Varying a minibinder against a bdelloid CCAAT-binding factor domain protein

The most distinctive residue of this site is a target arginine that meets a glutamate and two tyrosines of the starting binder. The target is a CCAAT-binding factor domain-containing protein from Bdelloidea, and the binder is an 87-residue helical minibinder. All the complexes are modeled, so structures and binding outcomes alike are predictions, not measurements.

Target: MKEDKLIEYLFPSKKKRKSTSESLEDKQKYDARLLAFLSSNKLDATLYRRILLQMPTKIIPRMANPLLLADFLTSSYETQNNASKILALHGLYVLLTQYNLEYPFFFGKLYALLTVDLFSAKYKARFFYLLDIFLQSSHLPANLVASFAKRLARLALLIPQHDQCLIITFIYNLIVRHPTIRVMIDRQSTSSVKDDTYAPEERDPNKSNAIDSSLWEIESLTHHHHPDVATCALALMSLRKTNHEREIHPLLEIDYDEMFEHDCNRSNRSRKKKNKTKTTPTTDCPINYNTAISLFD

Starting binder: MEEMIERFKREVIELAEQAKNLEELEEKQKQAYDLLVDFSFDYEQELAKFLGSLFLSPEQYKEYYKVINDLEDFIDDLFEEFKKKFN

In silico complex, binder last:
Amino acid sequence: MKEDKLIEYLFPSKKKRKSTSESLEDKQKYDARLLAFLSSNKLDATLYRRILLQMPTKIIPRMANPLLLADFLTSSYETQNNASKILALHGLYVLLTQYNLEYPFFFGKLYALLTVDLFSAKYKARFFYLLDIFLQSSHLPANLVASFAKRLARLALLIPQHDQCLIITFIYNLIVRHPTIRVMIDRQSTSSVKDDTYAPEERDPNKSNAIDSSLWEIESLTHHHHPDVATCALALMSLRKTNHEREIHPLLEIDYDEMFEHDCNRSNRSRKKKNKTKTTPTTDCPINYNTAISLFD
Amino acid sequence: MEEMIERFKREVIELAEQAKNLEELEEKQKQAYDLLVDFSFDYEQELAKFLGSLFLSPEQYKEYYKVINDLEDFIDDLFEEFKKKFN
């Protein structure tokens, strides 16, 4: 089959897209041609990224046996740049949850993506969507979940203010889902970085000692100058067993006009500058980076 | 958000207009798909930021993918029209 015809067959335009009633034989033929193409030298970098983007919505639904993608997706997740890893992770989510794929070091690779760079990355939203799903299972070991909670707490000290409350809420929900890690907020022993049992350089989240540590990072944020951050941190540190998960998806309790007016009142605001002039809006909300940075020095 | 989509479409049109033969048109089409992947992350991130959330809900991902799939179809249709200029 010529390359242009093969590509159109594998990734058809909307006008040529077949109905969802393809036979099993048609799906098996698709599987074989797709796998042969993915292993060929005809797969360039541009097509590679496009395929990964459309994996969950256009490619996997057309396959007879999506588990045949396991080697391709795990290789992409393990060896590619971070953007491609996240695209592959979305395809892997389908295999792990709907087709019972076994991937023994999956969480170690997921944990490695939790760095400060994530919060300036264009794939941040996709990553946290998937992370939230993967960490829902009550069968996850407590030491594993504790490692994710602890690394997120340390990141909360270092990230932009607009992400801080959202990350604190993410950790809040982890504790609600996984009561066995509540000990991390109940333990108020020594909280200095030097006395912390957590091993931040440990790559295996099962071996980080996070469960024996505390979330002192969140406790320090209870003193944050921005009241929303301090309120979120206090809510987390005051968690009880009977508390319910807090909504992370669209913040219905926060009016965008009200949030905008609030920030303008705190900053060196000019409604005319925001609404009419081309001047850059000022941000003078205090972000206490000095306190956060000193905790890591 | 609609401004981001219109800017993307304009960039893709400009790419198609630069091609002087079928070989160049195929190369520009590959560049357009690469722009779509970058746009997909930028659009997702900006939409989550606009909603005051870390990430999108499942219902919001349905609309997100509708936008992305429509833009892919836009690229396909645009470059198919441009191919007619060289036949």

Each mutant is made from and compared with the parent, meaning the best design so far.

The D73H mutant's predicted affinity stays about level with the parent's. On helix 3, histidine gives up the aspartate's salt bridge to target R17 but still lies against target K14, which suggests that bridge is dispensable. The parent stays.

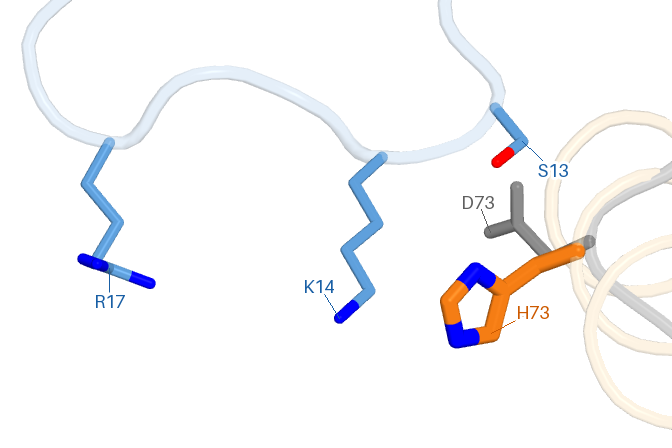
D73H beside target S13, K14 and R17, with the old side chain gray, the new one orange and target residues blue. Here and below, any dashes link polar atoms that lie close in one sampled model; the description keeps to bonds found in a majority of the models.

Next is K30T, and the predicted call is little change. This helix 2 position trades a salt bridge with target D44 for contact with target T46. The edit is not kept.

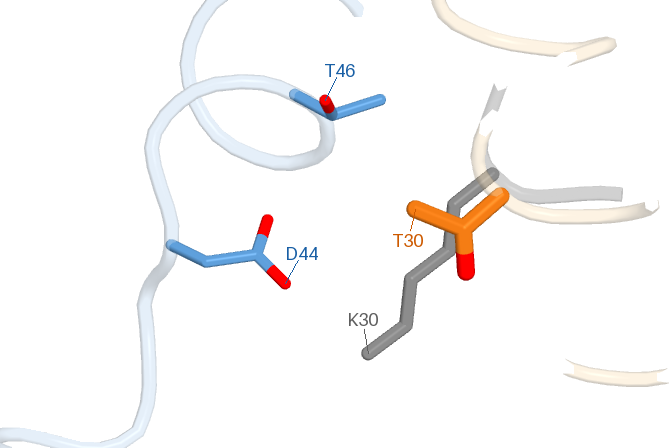
K30T with target D44 and T46.

For I68M, the computed change in binding is essentially none. The helix 3 isoleucine rests on target L53, whereas methionine finds no lasting partner. The binder shifts, losing some hydrogen bonds while its Q45 gains others to the target backbone, which may compensate. I68 stays.

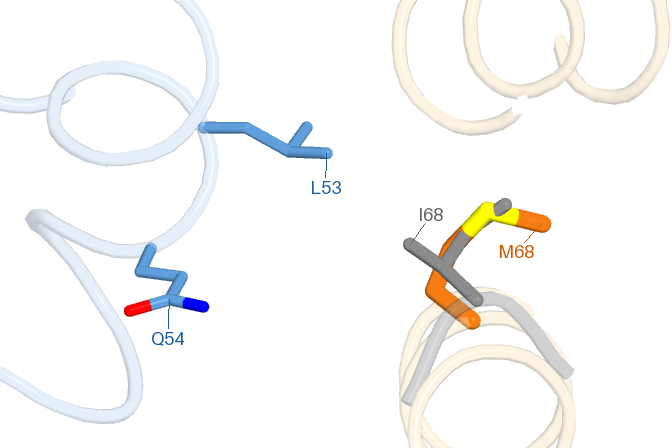
I68M with target L53 and Q54.

When it comes to Q45L, predicted binding stays where it was. Either side chain on helix 2 only grazes target K122, K124 and A125, so leucine probably has little surface to bury. The parent is unchanged.

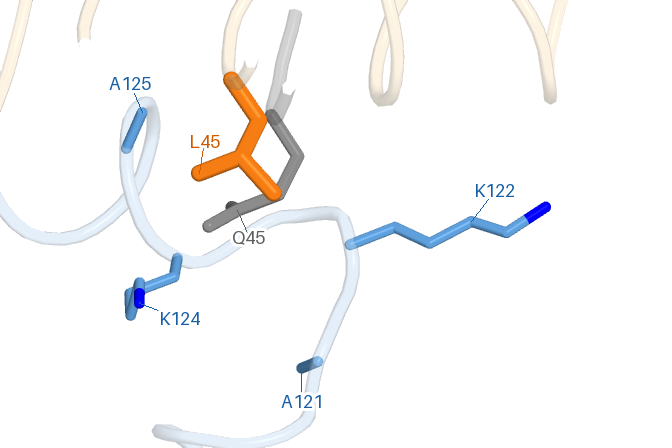
Q45L with target A121, K122, K124 and A125.

The F55Y+E72Y mutant's affinity is predicted to rise above the parent's. In the binder's loop, Y55 keeps the ring contacts with target A125, F128, Y129, D132 and F170, reaches I248 and adds a hydrogen bond to D132. On helix 3, Y72 exchanges salt bridges to target R50 and K58 for packing against R50, L53 and Q54. Both a satisfied hydroxyl and a broader buried surface could help, but neither edit is tested alone. Both carry forward.

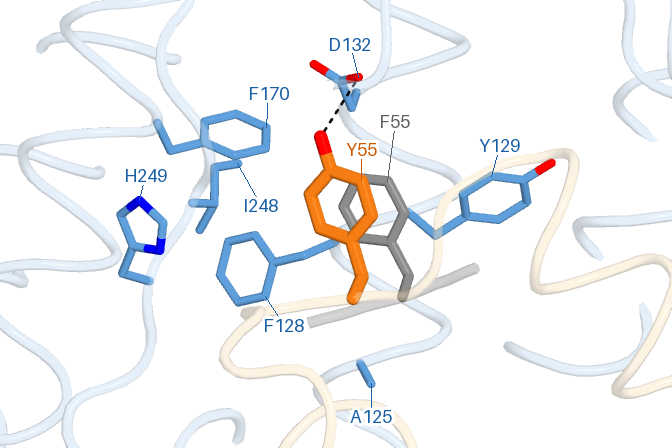
F55Y with target A125, F128, Y129, D132, F170 and I248.

On N69A, the predicted call is a large loss of binding. The helix 3 asparagine hydrogen-bonds to target Q54 and T57 and leans on K58. Alanine's methyl cannot make those bonds, and the mutant has no reliable modeled placement, so the amide plausibly helps position the helix. N69 stays.

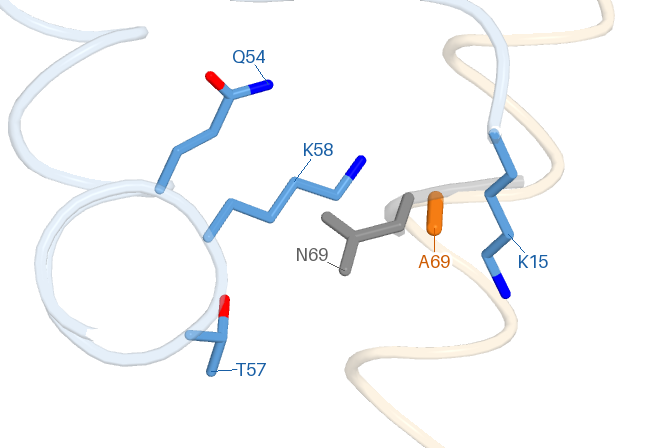
N69A with target K15, Q54, T57 and K58.

For K30N, the computed change is a steep decrease, and the edit is dropped. Like threonine earlier, asparagine loses the bridge to target D44 and touches T46, so the missing bridge alone cannot explain it. The parent now differs, though, and the binder shifts, breaking hydrogen bonds from its D34 to target T46 and its N69 to target Q54. Those wider losses may contribute.

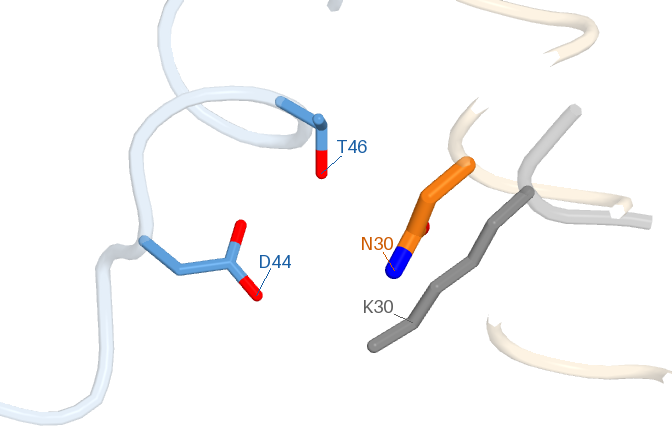
K30N with target D44 and T46.

With E2D+D76P, predicted binding gets worse. Binder position 2, on helix 1, makes no consistent target contact either way. P76 replaces a salt bridge to target R50 with contact to S13, and proline, lacking a backbone NH, may also distort helix 3. That makes it the likelier cause, though it is not isolated. Neither edit is kept.

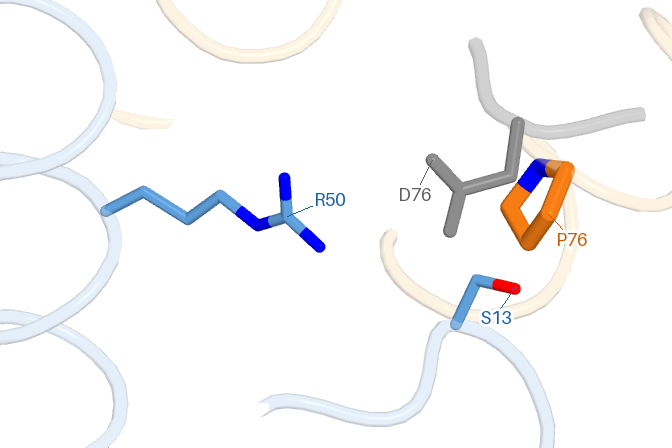
D76P with target S13 and R50.

The F50L mutant's expected affinity sinks far below the parent's. Neither residue at this helix 2 position holds a contact with the target, so direct contacts do not explain the result. The ring may support the binder's own packing: without it the pose moves, parting binder Y72 from target L53 and binder D76 from target R50. F50 stays.

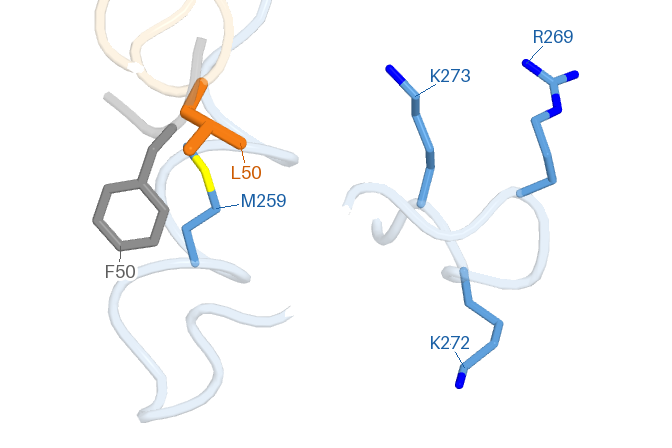
F50L with target M259, R269, K272 and K273.

Next is Y61M, where the prediction is much stronger binding. The helix 3 tyrosine lies against target Y129, while methionine touches both Y129 and R126. Binder Y65 also settles against R126 and trades its hydrogen bond to target H90 for one to the L53 backbone. A flexible nonpolar chain seems to fit here better than a rigid ring. This becomes the parent.

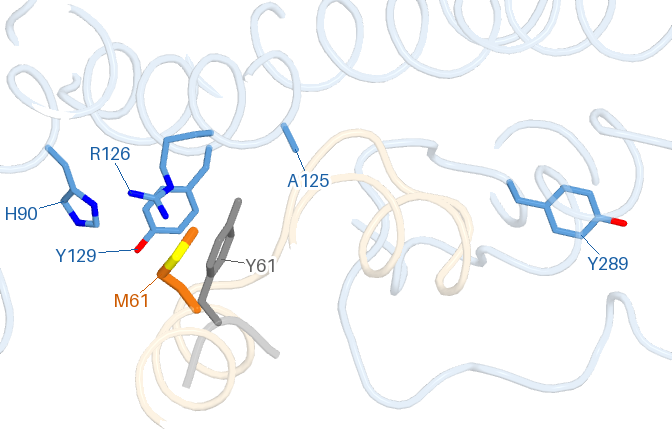
Y61M with target H90, A125, R126 and Y129.

For K30T+P58Y, the computed change is a large decrease. T30 again swaps target D44 for T46, and position 58, at the start of binder helix 3, only brushes target Y129 before and after. The binder shifts, and its N69 loses the hydrogen bond to target T57. K30T was neutral alone, but in an earlier parent, so the blame cannot be assigned. Both are discarded.

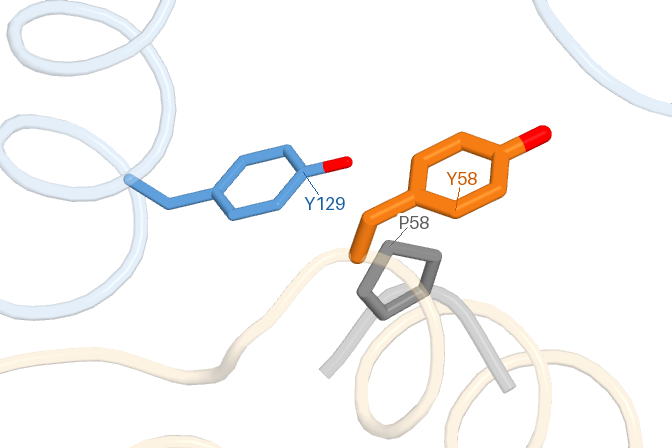
P58Y with target Y129.

As for Q60A, modeled binding stays about the same. Neither side chain at this helix 3 position engages the target steadily, and losing binder Q45's hydrogen bond to the target A125 backbone appears to cost little. The parent stands.

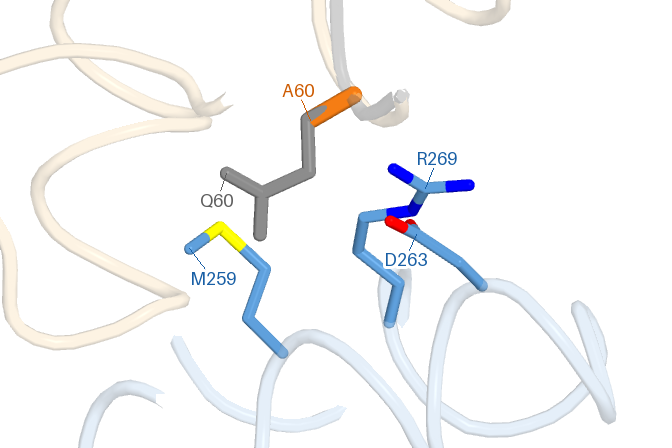
Q60A with target M259, D263 and R269, the old binder overlaid on the new pose.

The S57H+Y72Q mutant's predicted affinity falls far below the parent's. Binder loop position 57 goes from skimming target Y129 to skimming F260 and E261. Q72 hydrogen-bonds to target Q54 but gives up the ring's packing across R50, L53 and Q54, and binder Y65 also leaves L53. Uncovering that leucine is a plausible cost, although S57H may contribute. Neither edit is kept.

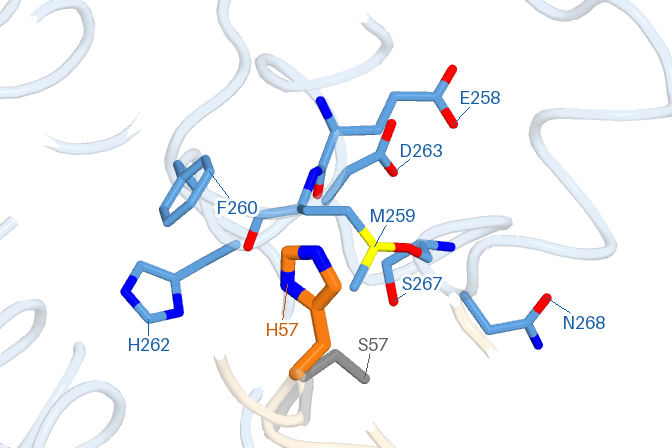
S57H with target residues including F260 and H262, the old binder overlaid on the new pose.

On V37F, the predicted call is improved binding. The helix 2 valine reaches only target R49, while phenylalanine also spans L53 and L87. The larger ring probably buries hydrophobic surface that valine is too short to cover. This mutant becomes the parent.

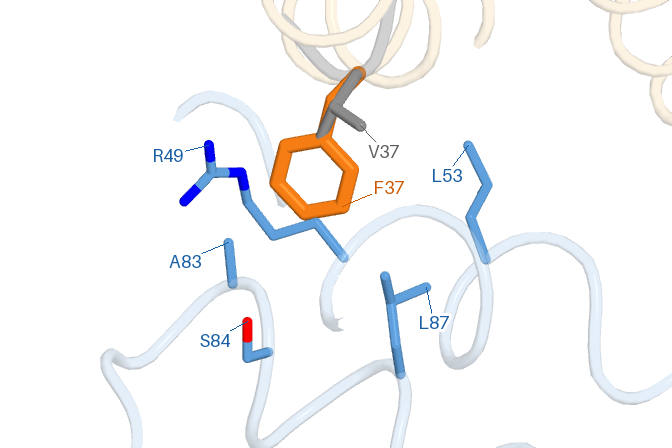
V37F with target R49, L53, A83, S84 and L87.

For Y33E, the computed change is negligible. Glutamate on helix 2 keeps the contact with target T46 and adds a salt bridge to R50. Exposed ion pairs compete with water, which may be why nothing is gained. Y33 stays.

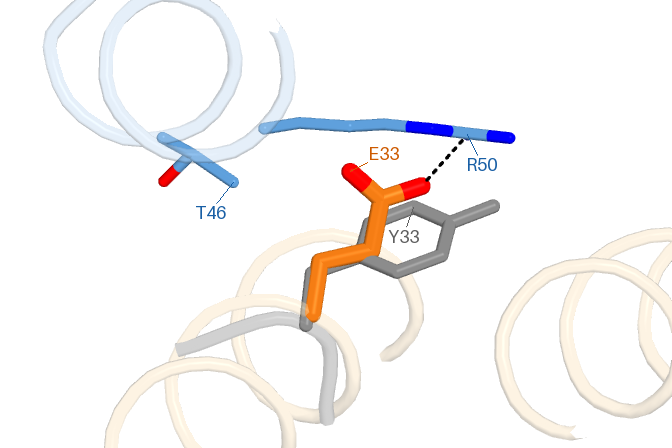
Y33E with target T46 and R50.

The best design overall is V37F+F55Y+Y61M+E72Y, predicted to bind far better than the start, with a confidently modeled interface.

Final binder: MEEMIERFKREVIELAEQAKNLEELEEKQKQAYDLLFDFSFDYEQELAKFLGSLYLSPEQMKEYYKVINDLYDFIDDLFEEFKKKFN

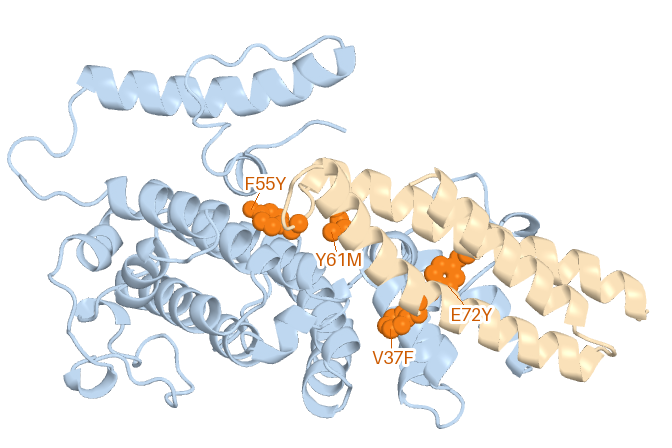
The final complex, target pale blue and binder pale orange, with side chains that differ from the start as orange spheres.

For this target, the predictions favor broad nonpolar cover around its L53 and L87, supplied by aromatic rings at binder positions 37, 41, 65 and 72. Around target R126 they favor a flexible methionine at binder 61, alongside the unvaried polar contacts of binder E44, Y64 and Y65. In the binder's loop, L54 and Y55 cover target F128, with the tyrosine bonding to target D132, though its benefit is seen only together with Y72. Binder position 69 appears to need a hydrogen-bonding side chain for target Q54 and T57.

The predictions also favor keeping binder F50, despite its lack of steady contact, and K30 as the safest residue tried opposite target D44. They argue against trimming N69 and, less certainly, against removing the ring at 72, putting proline at 76 or replacing it at 58. An extra salt bridge at binder 33 or a leucine at 45 brings no expected gain.